User: The target is the ribosomal protein eL8/eL30/eS12/Gadd45 domain-containing protein from Erysipelothrix sp., and the binder is a nanobody.

Target sequence: METAKLSGLLGMANRARKILYGDTAFEALKGPKAALLLISSDASDRTMKQLINRSEHYNVKYRVIDDVLLNQAVGKTTAKTALIIDHGFSKGILDNM

Starting nanobody sequence: QVQLVESGGGLVQPGGRLRLSCAASGFTSGIKLMQWYRQSPGTERELVAAIVLPLGATDYGDSVKGRFTISRDNAKTTVYLEMNSLKPEDTATYYCSAQRGGVSYWGRGTQVTVSS

In silico complex, binder last:
Amino acid sequence: METAKLSGLLGMANRARKILYGDTAFEALKGPKAALLLISSDASDRTMKQLINRSEHYNVKYRVIDDVLLNQAVGKTTAKTALIIDHGFSKGILDNM
Amino acid sequence: QVQLVESGGGLVQPGGRLRLSCAASGFTSGIKLMQWYRQSPGTERELVAAIVLPLGATDYGDSVKGRFTISRDNAKTTVYLEMNSLKPEDTATYYCSAQRGGVSYWGRGTQVTVSS
């Protein structure tokens, strides 16, 4: 994992408005723009299982990411999930995980 | 401040099994994510498996899903990788990683070679 490069890509994706959070992300998993779901390591077991089940149902790739790394990269303090809605950013993020 | 020591690598025939261990020592308080990566010569490191401590939620790379299982011993901050149905493509150096507070810690790696 290239932490600095991953953090930079997440920051760029966020500034480009290519990341959805919270309930918006959960709903967007069923849509065609859902490219990669990032699940914070700070998510509860219940939340993580719900997100994984929904991602698998809609055939969306997912990864677990360190909570501090995610929150610092996107400038948030409590994000439990981040849905990447751009396939270019998604590929770059996956390649650096 | 955190030391990670991998063990359990070796030479095995295709279809074989291995169990890797990663023992964390030193200042291990606050480690919430431990991972296995692998790297073959001429390639970039690839995520193999991840486990969230202490909750136990797991994630796997596509190429190993269904064949590999990550698990933990919470009492010792030790994680394991059970590798079944090994293929020559699984030949790599396997690295343990731990993350705390946005900082990644890495072991020295253990070699796994799958060959007839």

Nothing here has been tested at the bench: the structures and the verdicts on binding are all model predictions. Take first the mutant with Lys32 to Asp in CDR1 and Ser104 to Gly in CDR3. How does it compare with the starting design?

Model: The pair is computed to be strongly unfavorable, so the starting design stays the best design so far. Counting straight along the chain, the binder's Lys32 forms a salt bridge with the target's Asp42, in a loop. Asp32 would put a negative charge where a positive one was, probably repelling that acid. Ser104 only grazes the target's Met1 and Thr3. The model finds no dependable placement for the mutant, so the two replacements can't be judged separately.

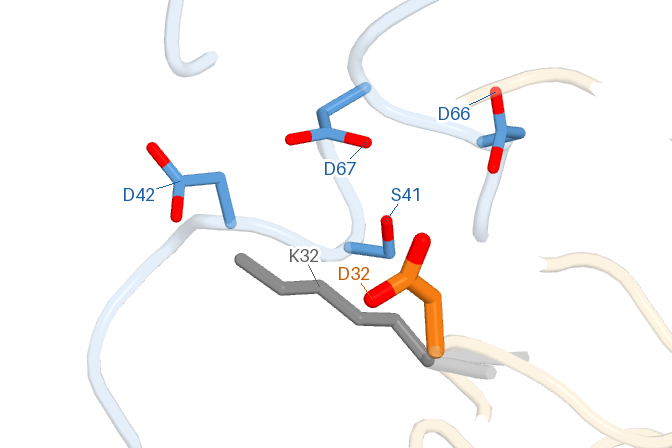
Lys32 to Asp, laid onto the earlier design's pose, with the old side chain in gray, the new one in orange and the target's Ser41, Asp42, Asp66 and Asp67 in blue. Here and below, any dashes link polar atoms that lie close in one sampled model; some don't hold up in repeat predictions, and the text doesn't count them.

User: What about Leu33 to Lys in CDR1 with Thr58 to Ser in CDR2?

Model: This mutant is also computed to be strongly unfavorable, and neither replacement is kept. In the best design so far, the binder's Leu33 rests against Val64, on a strand of the target. Lysine would bring a charge to that greasy contact, a likely reason for the drop. Thr58 has only a marginal contact with the target's Ile52, and serine is a modest change there. With no reliable pose, the share of each replacement stays open.

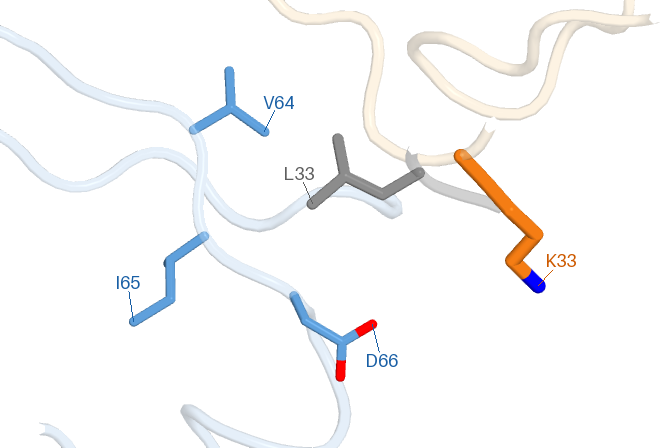
Leu33 to Lys, shown with the target's Val64, Ile65 and Asp66.

User: Next, CDR3: Gly101 to Ser and Gly102 to Ser together?

Model: Strongly unfavorable, by the computation, and both glycines stay. Gly102 uses its backbone to hydrogen-bond the target's Asp66, while Gly101 just touches Val68. Serine is small, but it still adds a side chain where there was none, and the loop may have little room for it. The mutant's position on the target is too uncertain to show which serine matters more.

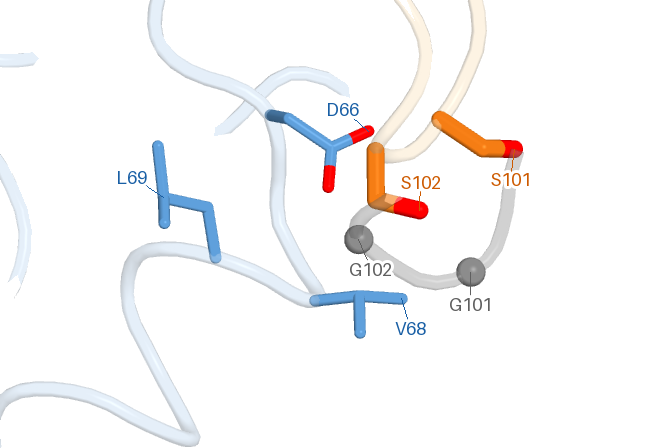
Gly101 to Ser and Gly102 to Ser, shown with the target's Asp66, Val68 and Leu69.

User: And Ala57 to Ile in CDR2, as a single replacement?

Model: By itself it is computed to be unfavorable, though less severely than the mutants before it. Ala57 stays. It packs against Met48, on a helix of the target, so a larger nonpolar side chain looks reasonable on paper. The model no longer places the mutant with confidence, however, and the contacts don't explain why. Extra bulk may need some adjustment around it.

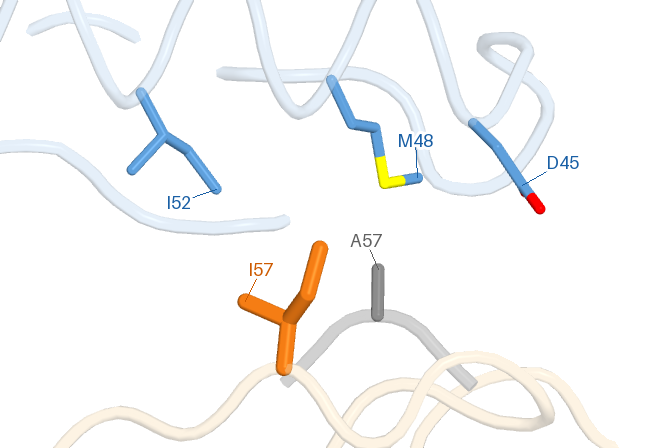
Ala57 to Ile, shown with the target's Asp45, Met48 and Ile52.

User: How does Lys32 to Ile fare when joined with Asp59 to Ser in CDR2?

Model: The two together are computed to be strongly unfavorable, leaving the best design so far unchanged. Isoleucine can't keep Lys32's salt bridge with the target's Asp42. Asp59 packs on Tyr62 and Arg63 of the target, and its side chain hydrogen-bonds the backbone of Val64. Serine is smaller and probably covers less of that surface. No trustworthy pose emerges, so the loss can't be divided between the two.

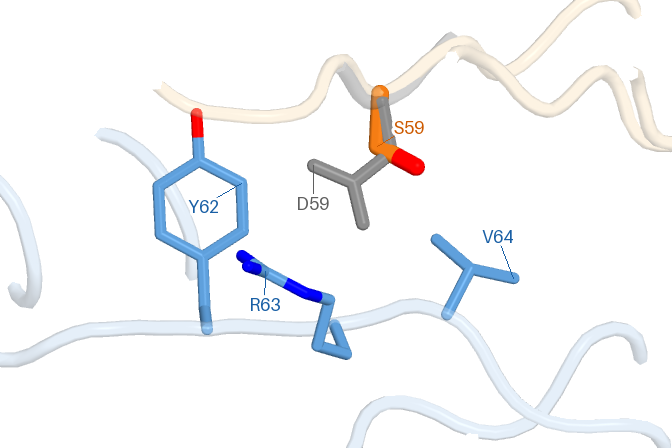
Asp59 to Ser, laid onto the earlier design's pose, with the target's Tyr62, Arg63 and Val64.

User: What if Gly101 in CDR3 becomes Trp?

Model: That single replacement is computed to be strongly unfavorable, and Gly101 remains. The glycine makes only slight contact with the target's Val68. Tryptophan is the largest side chain there is, and it probably crowds this part of the loop. The model can't settle on a position for the mutant, so no new contact can be credited to the ring.

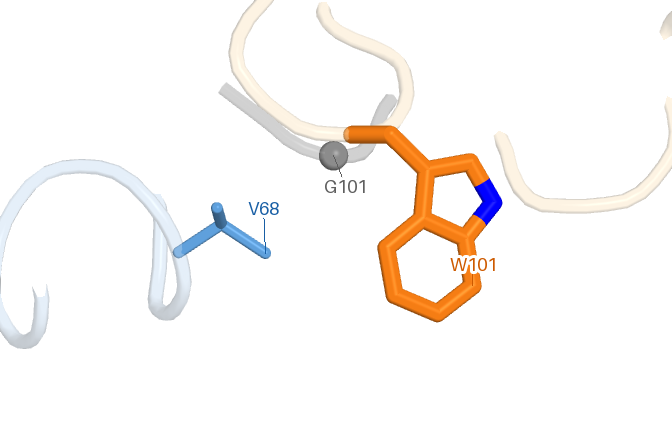
Gly101 to Trp, shown with the target's Val68.

User: Consider Pro54 to Arg together with Ala57 to Ile, both in CDR2.

Model: This pair is computed to be favorable, and both replacements are carried forward. Pro54 had no steady contact with the target; the side chain of Arg54 hydrogen-bonds the backbone of Ala43, in a loop. Ile57 packs on Met48 and also reaches Ile52. Nearby, the binder's Leu55 gains packing on Met48, while Asp59 loses its packing on Tyr62. Since Ile57 alone was unfavorable, Arg54 or the combination seems to matter, but Arg54 has not been tried without Ile57.

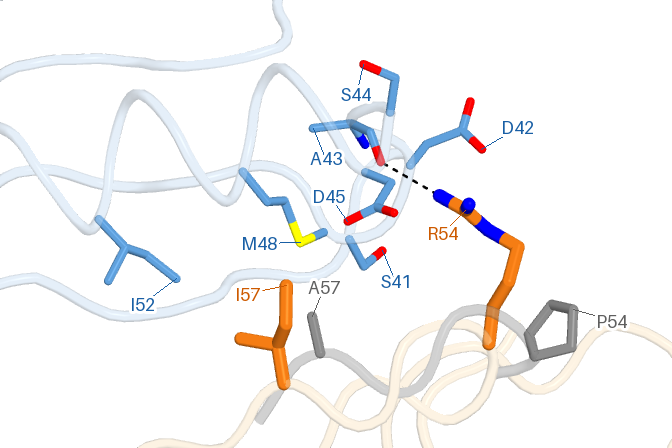
Pro54 to Arg and Ala57 to Ile, shown with the target's Ser41, Asp42, Ala43, Ser44, Asp45, Met48 and Ile52.

User: Would Arg54 to Lys, which keeps the positive charge, do as well?

Model: It is computed to be unfavorable, so Arg54 stays. The hydrogen bond to the backbone of the target's Ala43 disappears, and Lys54 finds no steady contact in its place. Positive charge alone therefore doesn't seem to be enough. Arginine has more groups for hydrogen bonding, which probably helps it here.

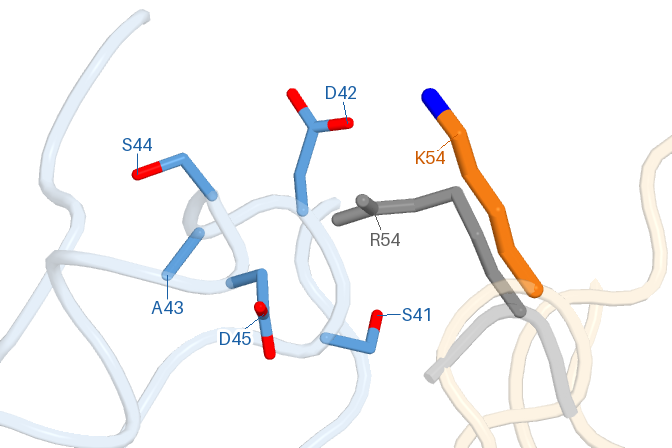
Arg54 to Lys, shown with the target's Ser41, Asp42, Ala43, Ser44 and Asp45.

User: Now a triple mutant: Arg54 to Lys, with Gln99 to Leu and Ser104 to Glu in CDR3.

Model: The triple is computed to be strongly unfavorable, and none of it is kept. Lys54 is already unfavorable alone, so it may supply part of the loss. Gln99 packs on the target's Asp66, and Ser104 lies at the edge of Met1 and Thr3. The pose of the mutant is unreliable, which leaves the effects of Leu99 and Glu104 unknown.

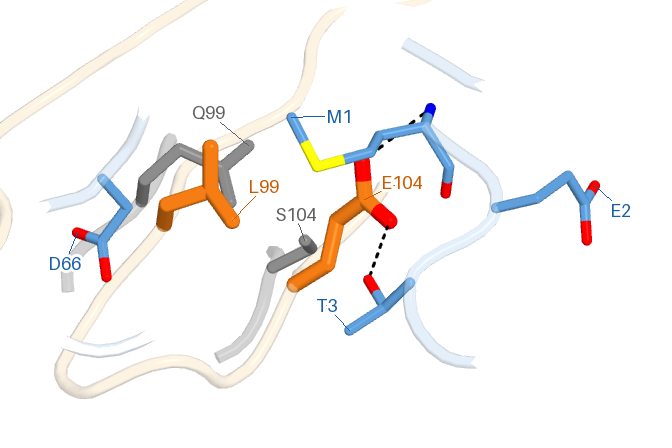
Gln99 to Leu and Ser104 to Glu, shown with the target's Met1, Glu2, Thr3 and Asp66.

User: What does Gly102 to Arg do?

Model: It is computed to be unfavorable, and the glycine is retained. Gly102's backbone hydrogen bond to the target's Asp66 is lost, and Arg102 packs on Gln72 instead. The new contact doesn't appear to repay the change. As with serine at this spot, an added side chain may disturb a loop that suits glycine.

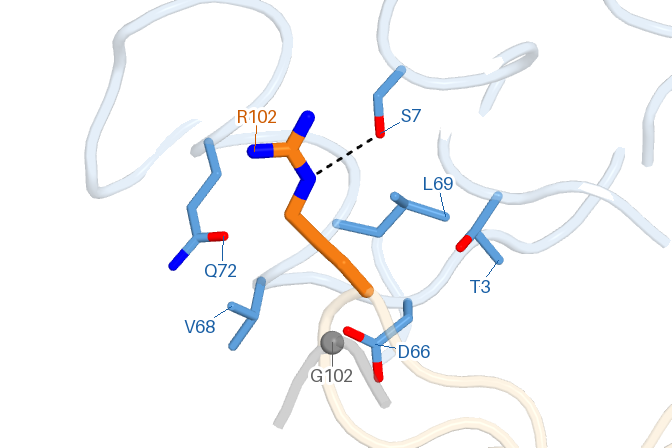
Gly102 to Arg, shown with the target's Thr3, Ser7, Asp66, Val68, Leu69 and Gln72.

User: And Gly101 to Asp with Ser104 to Thr?

Model: Together they are computed to be unfavorable, so the best design so far keeps Gly101 and Ser104. Asp101 still only brushes the target's Asp66 and Val68, and two acids so close may repel each other. Thr104 gains a hydrogen bond to Thr3, yet the mutant as a whole loses ground. The pair doesn't reveal which replacement is responsible.

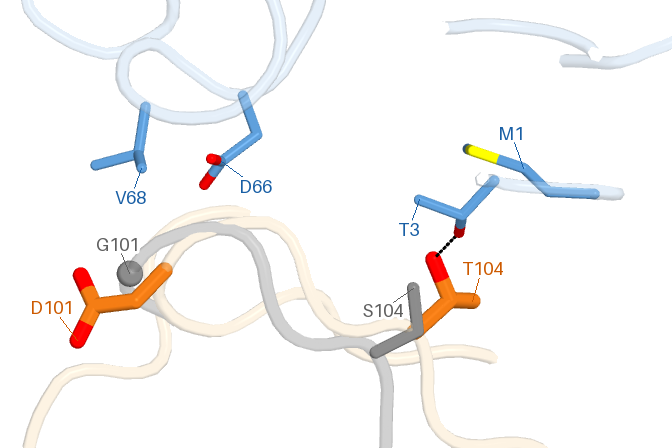
Gly101 to Asp and Ser104 to Thr, shown with the target's Met1, Thr3, Asp66 and Val68.

User: Try Lys32 to Thr and Gln35 to Asn in CDR1, plus Thr58 to Ser in CDR2.

Model: This combination is computed to be neutral, and it is not carried forward. In the best design so far, Lys32 forms its salt bridge with the target's Asp67. Thr32 gives that up, but packs on Ser41 and hydrogen-bonds Asp66. Asn35 and Ser58 lose weak contacts with Met1 and Tyr62, while Leu33 gains packing on Asp66 and Arg54 a side-chain hydrogen bond to the backbone of Ser41. The gains and losses may roughly cancel.

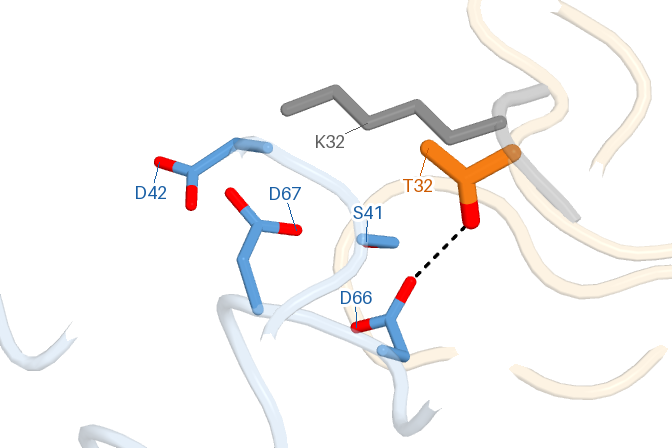
Lys32 to Thr, shown with the target's Ser41, Asp42, Asp66 and Asp67.

User: Then Lys32 to Leu, Arg54 to Asn and Ser104 to Tyr, all at once?

Model: Strongly unfavorable is the computed result, and all three original residues stay. Leucine can't form the salt bridge that Lys32 makes with the target's Asp67, and asparagine lacks the charge and length of Arg54; either could contribute. Ser104 had little contact to lose. The model gives no firm pose, so Tyr104 can't be judged separately.

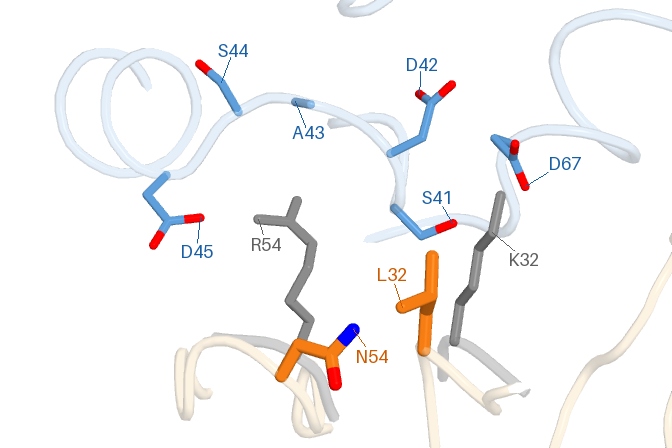
Lys32 to Leu and Arg54 to Asn, shown with the target's Ser41, Asp42, Ala43, Ser44, Asp45 and Asp67.

User: Is Gln99 to Phe in CDR3 any different?

Model: This replacement is computed to be favorable, and Phe99 is carried forward. Gln99 packed only on the target's Asp66. Phe99 covers Met1, Asp66 and Leu69, and its large nonpolar ring probably suits Met1 and Leu69. Asp59 also regains its side-chain hydrogen bond to the backbone of Val64.

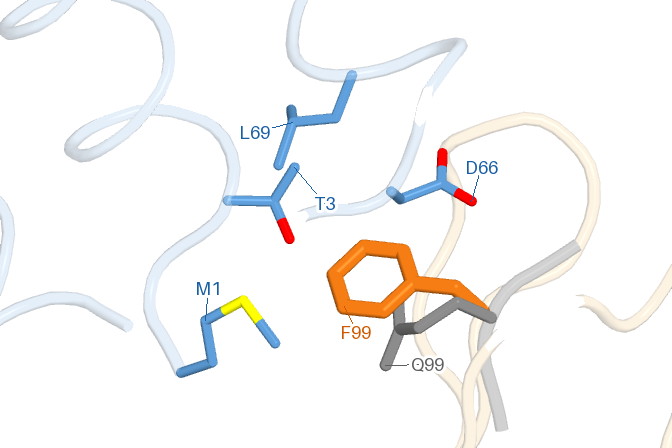
Gln99 to Phe, shown with the target's Met1, Thr3, Asp66 and Leu69.

User: What happens when Leu55 in CDR2 becomes Asn?

Model: It is computed to be strongly favorable, and Asn55 joins the best design so far. Leu55 packed on the target's Asp45 and Met48. Asn55 gives up Met48 but stays against Asp45 and hydrogen-bonds it; a polar side chain is probably a better partner for that acid. Around it, Arg54 gains a salt bridge with Asp45, Lys32 one with Asp42, and Tyr60 a backbone hydrogen bond to Arg63.

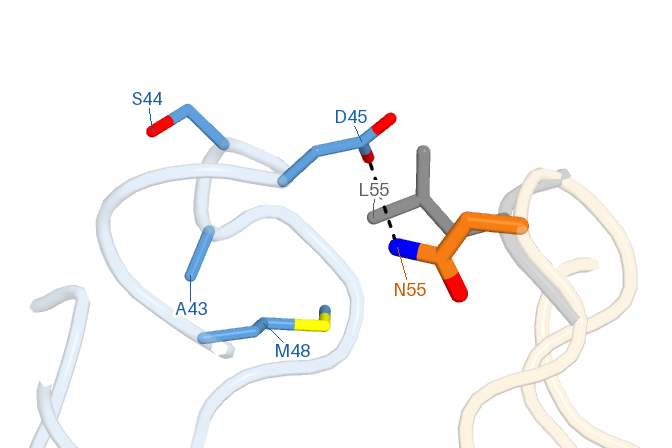
Leu55 to Asn, shown with the target's Ala43, Ser44, Asp45 and Met48.

User: Ser104 to Thr again, but now alone on this design?

Model: Even alone, it is computed to be unfavorable, and Ser104 stays. Thr104 does gain a hydrogen bond to the target's Thr3. Elsewhere, Phe99 loses packing on Thr3 and Leu69, and Tyr60 loses its backbone hydrogen bond to Arg63. Those losses probably outweigh the single gain, though the contacts don't show how so small a change causes them.

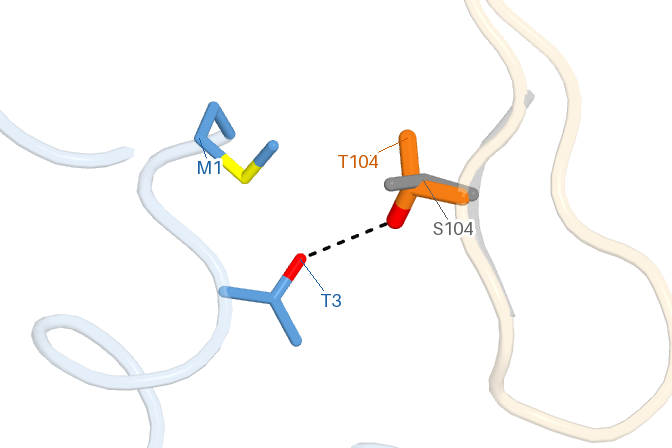
Ser104 to Thr, shown with the target's Met1 and Thr3.

User: How about Asp59 to Glu, which keeps the charge but lengthens the side chain?

Model: The longer acid is computed to be unfavorable, so Asp59 is kept. Its own contacts look the same: packing on the target's Tyr62 and Arg63, and a side-chain hydrogen bond to the backbone of Val64. Farther away, Leu33 loses Asp66, Ile57 loses Ile52 and Thr58 loses a backbone hydrogen bond to Tyr62, while Tyr37, Leu47 and Gly102 gain contacts. That mixed picture doesn't really explain the result.

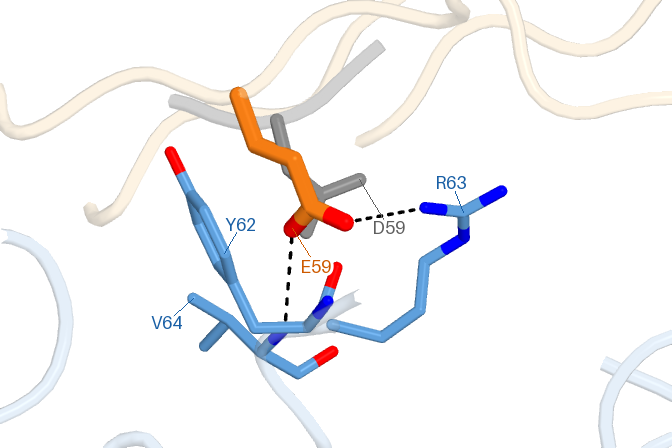
Asp59 to Glu, shown with the target's Tyr62, Arg63 and Val64.

User: Now Ala50 to Tyr and Asp59 to Phe in CDR2, with Ser104 to Lys in CDR3.

Model: As a set, they are computed to be favorable, and all three are carried forward. Ala50 barely met the target's Val64; Tyr50 packs on Arg63 and Val64, and its side chain hydrogen-bonds the backbone of Val64. That may make up for Asp59's lost bond to the same backbone, while Phe59 still packs on Tyr62 and Arg63. Lys104 hydrogen-bonds Thr3 through its backbone and the backbone of Met97 through its side chain. There are costs: Lys32 loses its salt bridge with Asp42, and the binder's Glu44 sits near the like-charged Asp95. No single replacement can be given the credit.

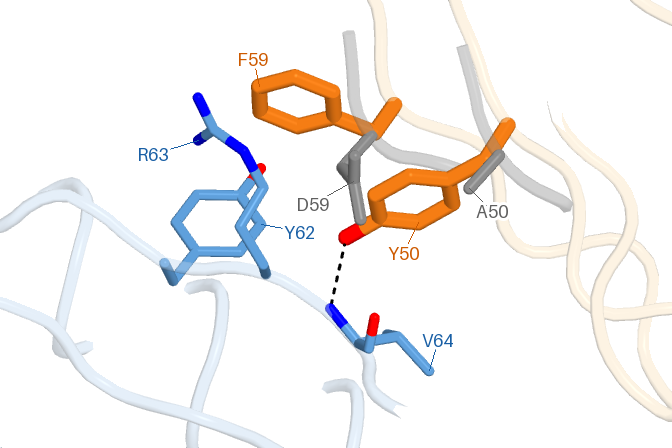
Ala50 to Tyr and Asp59 to Phe, shown with the target's Tyr62, Arg63 and Val64.

User: Which design stands at the end, and how does it compare with the start?

Model: The last mutant is the overall best, and it is computed to be strongly favorable against the starting design. It carries Ala50 to Tyr, Pro54 to Arg, Leu55 to Asn, Ala57 to Ile, Asp59 to Phe, Gln99 to Phe and Ser104 to Lys.

Final nanobody sequence: QVQLVESGGGLVQPGGRLRLSCAASGFTSGIKLMQWYRQSPGTERELVAYIVLRNGITFYGDSVKGRFTISRDNAKTTVYLEMNSLKPEDTATYYCSAFRGGVKYWGRGTQVTVSS

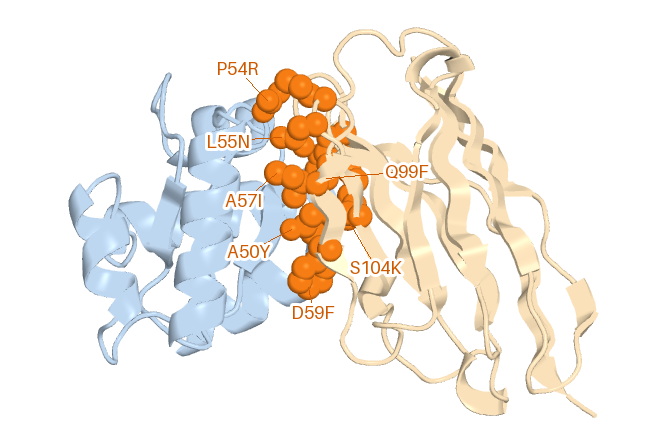
The whole final complex, with the target in pale blue, the nanobody in pale orange and the side chains that differ from the start as orange spheres.

User: So what does this target want from a binder?

Model: The predictions favor matching two kinds of surface. Around the target's acidic Asp42, Asp45 and Asp67, they favor polar or positive side chains. Arg54 does better than lysine, and Asn55 better than leucine. At position 32, lysine is the safe choice; threonine appears only in a neutral combination, and aspartate, isoleucine and leucine only in strongly unfavorable ones.

Along the strand from Tyr62 to Ile65, they favor nonpolar and aromatic cover. Leu33 is best left nonpolar, while Tyr50 and Phe59 look useful but were tested only together with Lys104. Phe99 has clearer support, as a single replacement beside Met1 and Leu69. Ile57 suits the helix at Met48 alongside Arg54, but not in the starting design.

In CDR3, Gly101 and Gly102 are best left alone, since every mutant that changes either is predicted to be worse. Position 104 is less certain: threonine is unfavorable by itself, and lysine succeeds only as part of a set. The things to avoid are a negative charge facing the acids, a charge pressed against Val64, and bulk at the two glycines. A new hydrogen bond is no guarantee either, as Thr104 shows when contacts elsewhere fall away.